# Nanobody design review: nucleoside 2-deoxyribosyltransferase

The target is nucleoside 2-deoxyribosyltransferase: MERSMILYLSGPITGVDNYQEIFRTARGRLAAMGYKVINPAEMIGVLHEGASYEDFLDIDLALLAKADVLVQLPDWEGSRGANRELGFALGTDKIVVSLDSLLGGGDDHGPAGDL

The starting nanobody, numbered sequentially along its chain: QVQLVESGGGSVQPGGSLRLSCVVSGYTFIISSGGWFRQVPGKGLEWVSGIRVSDGSTYYADSVKGRFTISQDNAKNTVYLQMNSLKPEDTAMYYCAAQVRDIVSGISPQYWGKGTQVTVSS

This is the structural model for those sequences.
């Protein structure tokens, strides 16, 4: 089966005042490069005001399940949500790549040179 | 220790063909997914193609659809990229990524290769 690859943005939300702008900007840049992108930050307003962390988690994992690639936003290492999404991606055969690598942050040495 | 080694790069004239190979060594478990990325100096890493082995799904960037074919052979622990009708804009360092199932952890960690150069010029 041949189809377009679908990207999912994974990164810090808790404690980040401008996370919606960060996710929206990342989606816009990737979309301009021709990628199809799921932005979970756009779903925050879909649930009622009393929605729990577990409610958002369920939605985010369902969105990630529909993607083929997990894209790691900056500062993901300290995010519990982003690390859980990484574990899910590795357990469900989704390729993982950093946003910086896709946008040109991986210098002339390529991904292996980021050490 | 799992290592990915790309091969099959080289120089070719426009319209030519190359076949890239990505061999997983050091451990013989199943490749669960594979992908190819490419990078031109000064630009970002561009996704090219991917394969999910569990259901046989293949994925292509619009710029390579119809010209490139990804495949895999688990008996040889190898992911392939057949590149036909090559163009100068396909010139790049090509990197393999693969997820390889780890029986101890039960998940498929991702590994990257060191890259193989493809040059398309007259």
């Amino acid at each position: 089966m041949e189809r377009s690859m679908i990207l999912y943005l994974s990164g810090p939300i808790t404690g980040v005042d401008n996370y919606q702008e960060i996710f929206r900007t990342a989606r816009g840049r990737l979309a301009a490069m021709g990628y199809k992108v799921i932005n979970p930050a756009e779903m925050i307003g879909v649930l009622h005001e009393g929605a729990s962390y577990e409610d958002f988690l369920d939605i985010d994992l369902a969105l990630l399940a529909k993607a083929d690639v997990l894209v790691q936003l900056p500062d993901w290492e300290g995010s519990r949500g982003a690390n859980r999404e990484l574990g899910f991606a590795l357990g469900t055969d989704k390729i993982v790549v950093s946003l910086d690598s896709l946008l040109g942050g991986g210098d002339d040495h390529g991904p292996a040179g980021d050490l | 220790q799992v290592q990915l080694v790309e091969s099959g790069g080289g120089s070719v004239q426009p319209g030519g063909s190359l076949r890239l190979s990505c061999v997983v060594s050091g451990y013989t478990f199943i490749i669960s997914s594979g992908g190819w990325f490419r990078q031109v100096p000064g630009k970002g890493l561009e996704w090219v193609s991917g394969i999910r082995v569990s259901d046989g799904s293949t994925y292509y960037a619009d710029s390579v659809k119809g010209r490139f074919t990804i495949s895999q052979d688990n008996a040889k622990n190898t992911v392939y990229l057949q590149m036909n009708s090559l163009k100068p804009e396909d010139t790049a360092m090509y990197y393999c990524a693969a997820q390889v199932r780890d029986i101890v952890s039960g998940i498929s960690p991702q590994y990257w290769g060191k890259g193989t150069q493809v040059t398309v010029s007259s």

Nothing here is measured in a lab; structures and outcomes alike are computed predictions.

## CDR2 and the end of CDR3

With S to T at position 54, the binder's predicted hold on the target is about the same as in the starting design, which serves as the template. Either side chain at this CDR2 position only grazes target D93, so the added methyl probably has little to act on. The swap is not kept.

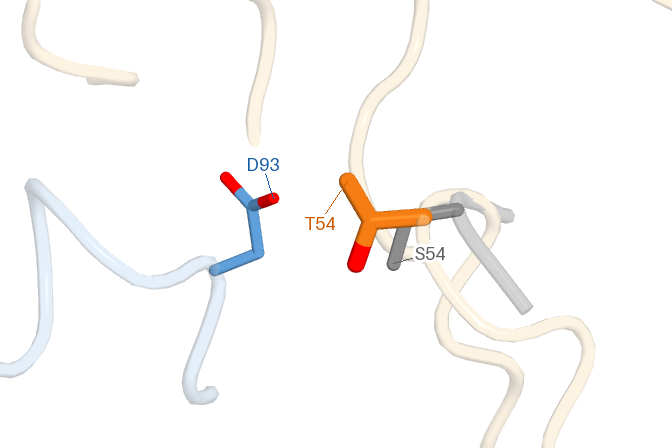
S to T at position 54 beside target D93, with the old side chain gray, the new one orange and target residues blue. These views use one predicted model apiece and draw its polar contacts as dashes; the text counts only contacts that most of the models share.

The mutant with R to S at position 52 is predicted to perform worse than the template. In CDR2, R52 forms a salt bridge with target D68 and rests against D93, despite the like charges of target R3 and K94 nearby. The mutant has no reliable pose, but serine plausibly lacks the reach and charge to serve these aspartates. R52 stays.

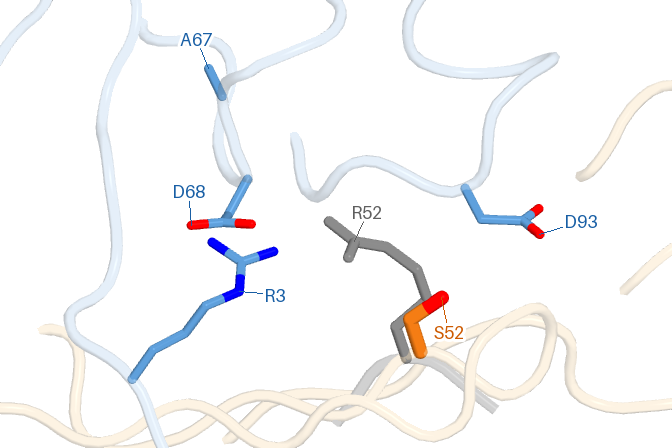
R to S at position 52, with target R3, D68 and D93.

With Q to I at position 110, predicted binding weakens. This CDR3 glutamine lies against I95 and V96 in a target strand and hydrogen-bonds to the V96 backbone. Isoleucine's side chain cannot make that bond, a likely cost, though the mutant's placement is too uncertain to show it. The template is unchanged.

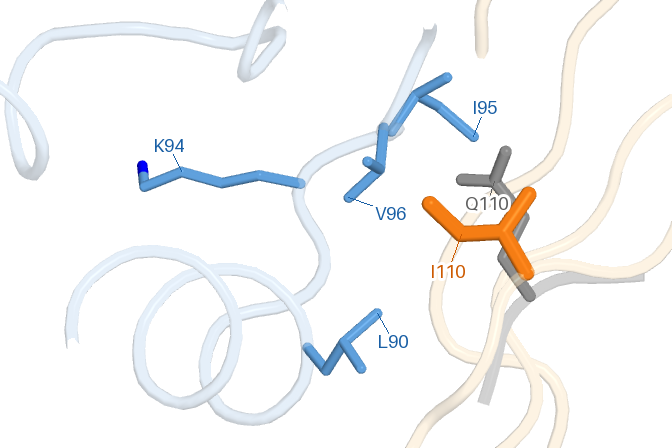
Q to I at position 110, overlaid on the earlier design's pose, with target K94, I95 and V96.

## The loops around target L90 and D93

For S to T at position 33 together with S to Q at position 108, the predicted call is better. In CDR1, S33 simply touches target D93, whereas T33 also hydrogen-bonds to its backbone and reaches I95. In CDR3, S108 pairs backbone to backbone with target L90, while Q108 uses its amide to bond to both the L90 backbone and D93. Either swap could be responsible, and both enter the template.

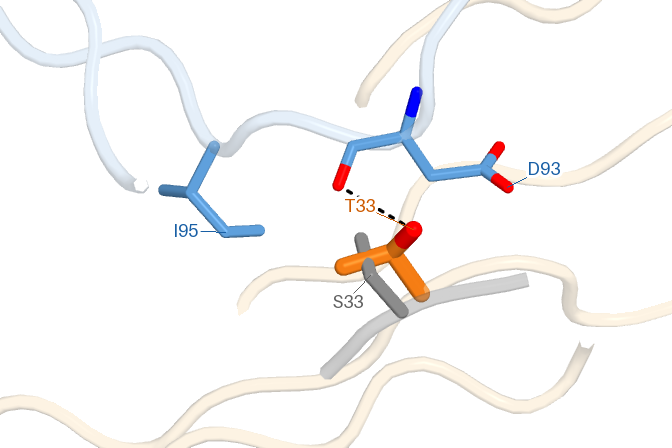
S to T at position 33, with target D93 and I95.

With G to F at position 50, the modelled hold is essentially unchanged. The CDR2 glycine has no consistent target contact, and the new ring meets target I95. Meanwhile binder T33 loses its bond to the D93 backbone, which may offset the gain. The template keeps glycine.

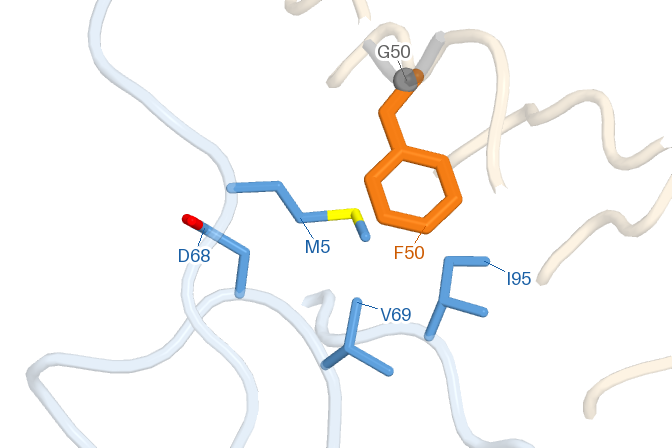
G to F at position 50, with target M5, V69 and I95.

The mutant with Q to R at position 99 performs worse than the template in the prediction. In CDR3, Q99 sits against target L90 and D93 and hydrogen-bonds to the K94 backbone. No dependable pose emerges for arginine. It may be too long for this spot, even with an aspartate close by, and it is dropped.

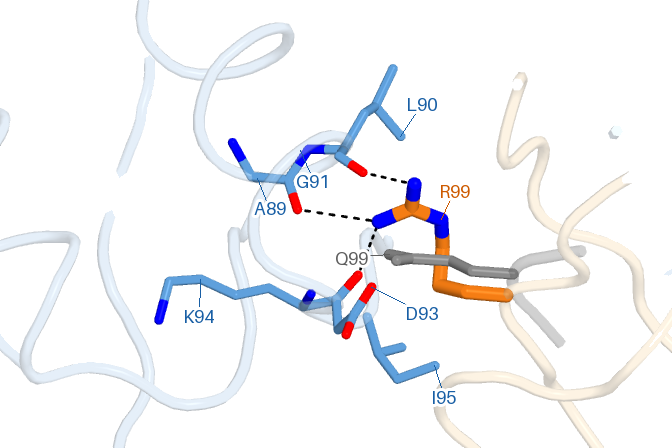
Q to R at position 99, with target L90, D93 and K94.

With R to K at position 52 and A to G at position 97, computed binding weakens. In this template R52 contacts target D93 and lies near R3, while A97 in CDR3 just brushes target I95. Lysine keeps the charge but lacks arginine's flat guanidinium group, and glycine may loosen the base of the loop. The mutant cannot be placed with confidence and the two effects cannot be separated. Neither swap is kept.

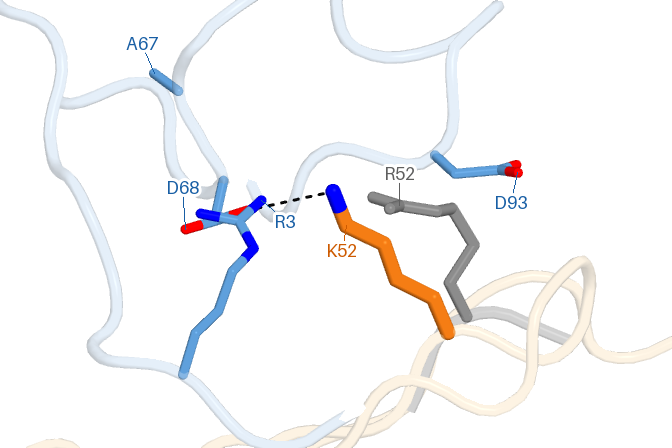
R to K at position 52, with target R3, D68 and D93.

For S to R at position 32, the predicted call is better. The CDR1 serine offers target D93 a hydrogen bond; arginine lies against it and forms a salt bridge. Matching the charge of this loop aspartate appears to outweigh the loss of a bond between binder Y59 and target R3. R32 joins the template.

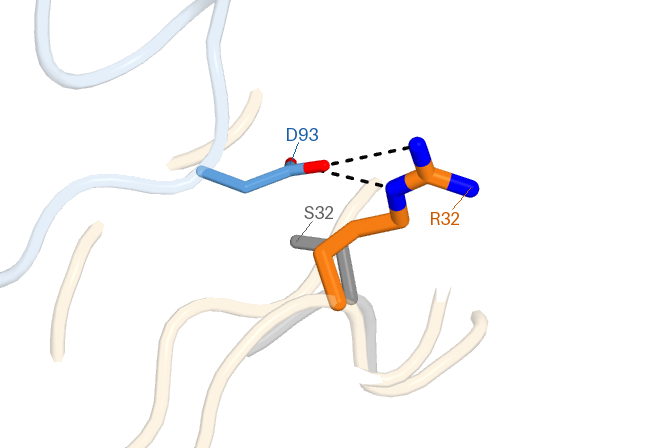
S to R at position 32, with target D93.

With Q to N at position 99, the predicted hold tightens greatly. Asparagine keeps the bond to the target K94 backbone and the contact with D93, and it trades simple contact with L90 for a hydrogen bond to that residue's backbone. Binder Q108 also gains contact with target G91. An amide one carbon shorter seems better spaced for these backbone groups, and N99 is carried forward.

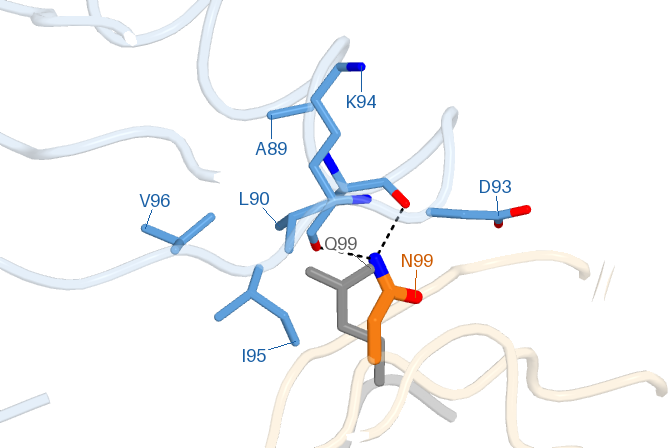
Q to N at position 99, with target L90, D93 and K94.

## The target's strands and chain ends

The mutant with Q to L at position 110 is predicted to perform far worse than the template. Leucine is close to glutamine in size and might seem suited to target I95 and V96, but it gives no trustworthy pose. As with isoleucine, the missing side-chain bond to the V96 backbone is a likely cause. Q110 stays.

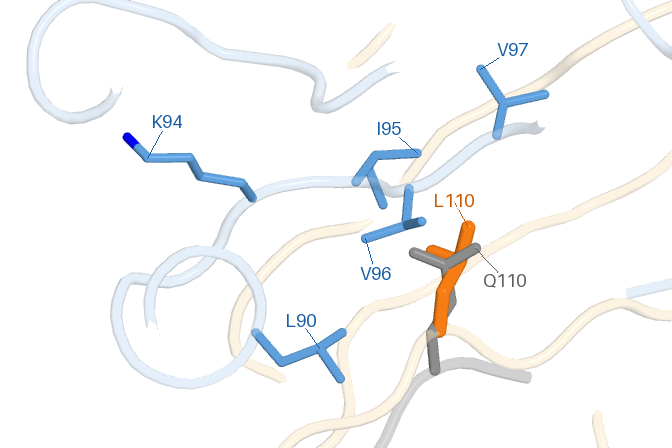
Q to L at position 110, overlaid on the earlier design's pose, with target I95, V96 and V97.

With G to F at position 50, T to V at position 58 and P to G at position 109, predicted binding improves. Where glycine makes no lasting contact, F50 now covers a hydrophobic patch of target M5, V69 and I95. In CDR2, V58 keeps threonine's backbone pairing with target M1 and R3 and adds contact with E2.

In CDR3, P109 has no stable target contact and G109 only skims target L90 and L115. Its neighbours gain more: binder Q110 pairs backbones with target L115, and binder Y111 meets target D114. Removing proline may free the loop to meet the target's tail. No single swap can take the credit, and F50 alone is neutral in an earlier template. All three are kept.

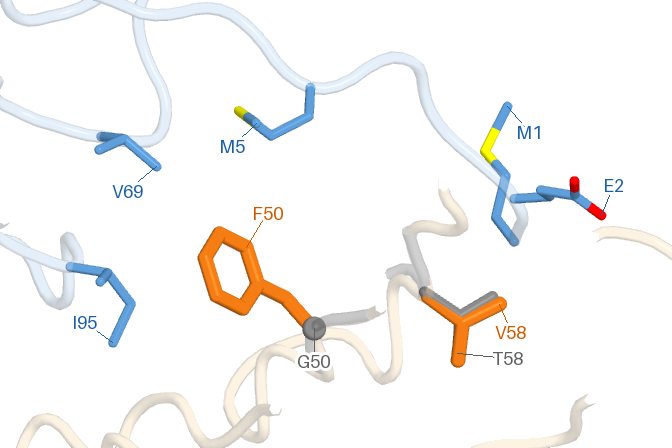
T to V at position 58 and G to F at position 50, with target M1, E2, M5, V69 and I95.

For Q to K at position 108, the predicted call is worse. Glutamine bonds to target D93 and the L90 backbone while lying against L90 and G91. Lysine engages only G91, through contact and a bond to its backbone, and forms no salt bridge with D93. The amide's bridging geometry seems to matter more here than charge, and Q108 remains.

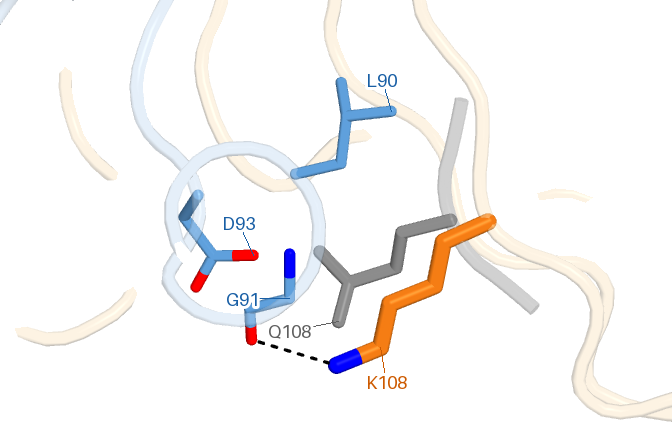
Q to K at position 108, with target L90, G91 and D93.

With Q to Y at position 110, the modelled hold loosens. The ring lies against target L86, L90 and V96, but the position loses its bond to the V96 backbone and its backbone pairing with L115. Binder Y111 also leaves target D114. Binder W112 picks up a bond to the V96 backbone, yet the new contacts apparently do not replace glutamine's. The swap is discarded.

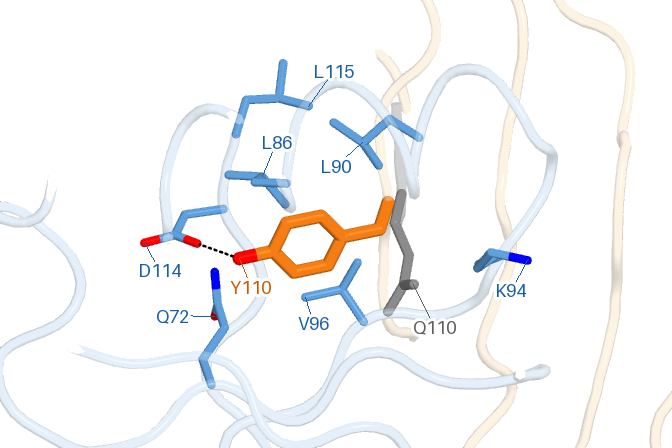
Q to Y at position 110, with target L86, L90, V96 and L115.

## CDR1 and CDR3 side chains

The mutant with T to E at position 33 is predicted to perform far worse than the template. Threonine bonds to the target D93 backbone and touches I95. Glutamate touches both residues but loses the bond, and its negative charge beside D93 is probably unfavorable. Binder F50 also loses contact with target M5 and V69. The template keeps T33.

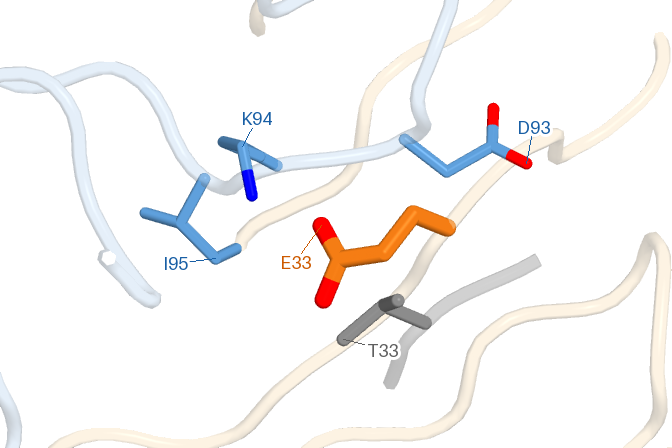
T to E at position 33, with target D93, K94 and I95.

With T to Y at position 33, N to T at position 99 and Q to S at position 110, computed binding weakens sharply. The original side chains all bond to the target's backbone: T33 at D93, N99 at L90 and K94, and Q110 at V96. A bulky ring and two short hydroxyl side chains may be unable to reproduce that network. With no credible pose and three simultaneous swaps, the cause stays open. None is kept.

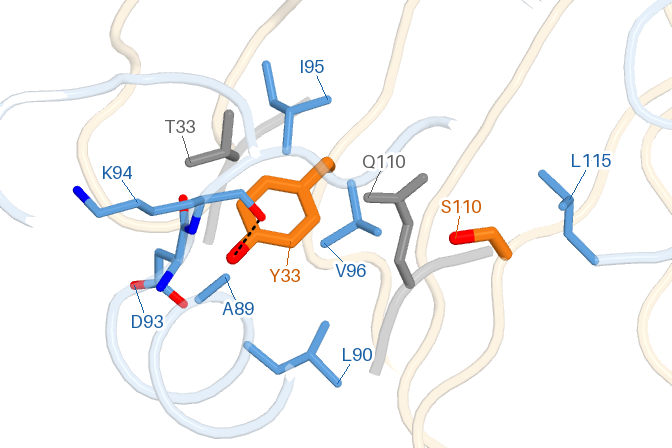
Q to S at position 110 and T to Y at position 33, with target D93, I95, V96 and L115.

For Y to F at position 111, the predicted call is no real difference. Both rings at this CDR3 position rest on target D114, suggesting that the hydroxyl adds little. The template retains tyrosine.

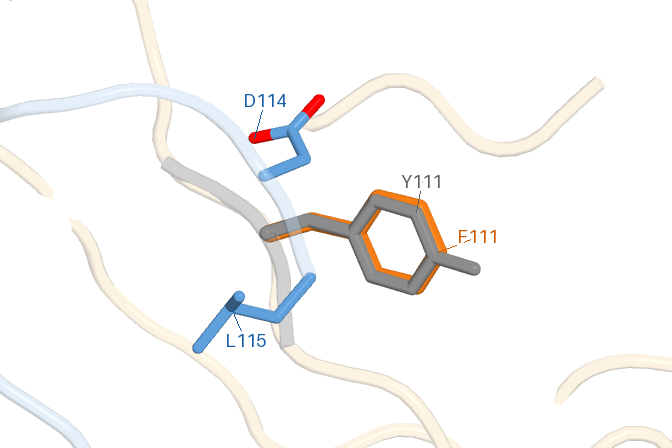
Y to F at position 111, with target D114 and L115.

With T to R at position 33, the predicted hold loosens. Arginine preserves the bond to the target D93 backbone and the I95 contact, and adds a salt bridge with D68. However, binder R52 loses its own bridge to D68, and binder N99 and Q108 each lose an interaction with target L90. The long side chain seems to take over a partner while disturbing its neighbours, and T33 stays.

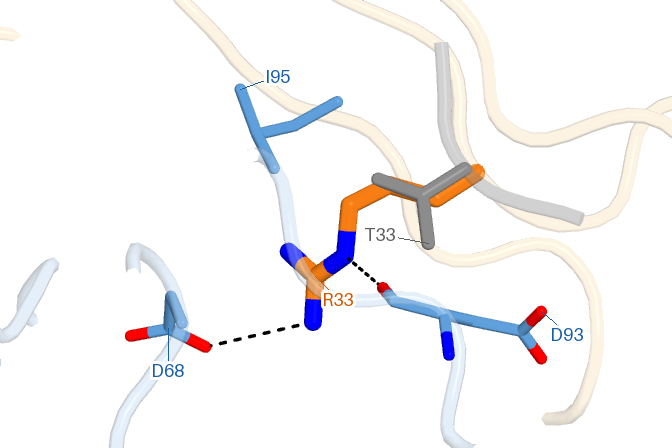
T to R at position 33, with target D68, D93 and I95.

The mutant with T to S at position 33 and Q to S at position 108 performs worse than the template in the prediction. Both swaps restore starting residues. S33 still bonds to the target D93 backbone but no longer reaches I95. S108 touches target L90 but lacks glutamine's bonds to D93 and the L90 backbone. The result supports the T33 and Q108 pair without ranking its members, and both remain.

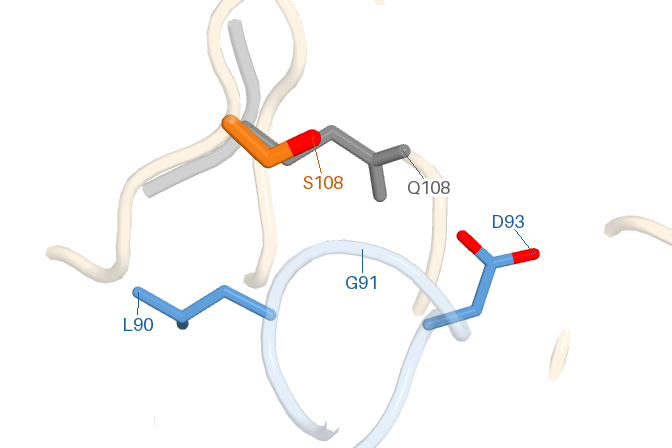
Q to S at position 108, with target L90, G91 and D93.

With R to S at position 32, predicted binding weakens markedly. The salt bridge with target D93 gives way to a plain hydrogen bond, and binder N99 and Q108 both lose their bonds to the target L90 backbone. This suggests that R32 also steadies the CDR3 contacts nearby. Arginine stays.

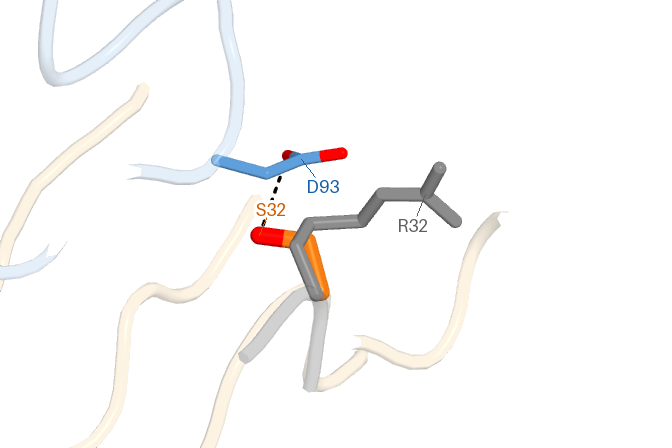
R to S at position 32, with target D93.

## What the target wants from a binder

The best design carries R32, T33, F50, V58, N99, Q108 and G109. It has a confidently modelled interface and is predicted to bind far better than the start.

Its sequence: QVQLVESGGGSVQPGGSLRLSCVVSGYTFIIRTGGWFRQVPGKGLEWVSFIRVSDGSVYYADSVKGRFTISQDNAKNTVYLQMNSLKPEDTAMYYCAANVRDIVSGIQGQYWGKGTQVTVSS

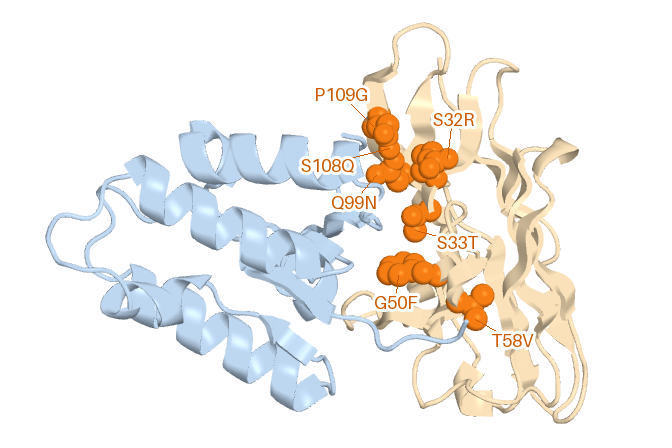
The final complex, with the target pale blue, the binder pale orange and side chains that differ from the start as orange spheres.

The predictions favor a polar network around target L90 to V96. Binder R32 supplies a positive charge for D93, and the compact T33 bonds to the D93 backbone while touching I95. Three amides of the right length complete it: N99 for the L90 and K94 backbones, Q108 for D93 and the L90 backbone, and Q110 for the V96 backbone. The clearest single-swap evidence supports R32, N99 and Q110. Arginine is also favored at position 52, where it pairs with target D68.

Around this network, the model places binder F37, W47, F50 and W112 over the hydrophobic surface formed by target M5, V69, I95 and V97. The binder backbone pairs with the target's N terminus at position 58 and with its C terminus at position 110. F50, V58 and G109 are favored only as a set, while positions 54 and 111 tolerate the conservative swaps tried.

The predictions argue against hydrophobic replacements at position 110, long charged side chains at 33, and serine at 32 or 52. Being near an aspartate is not reason enough for a positive charge: it helps at position 32 but hurts at 33, 99 and 108, where a neutral side chain bonded to the target's backbone is favored.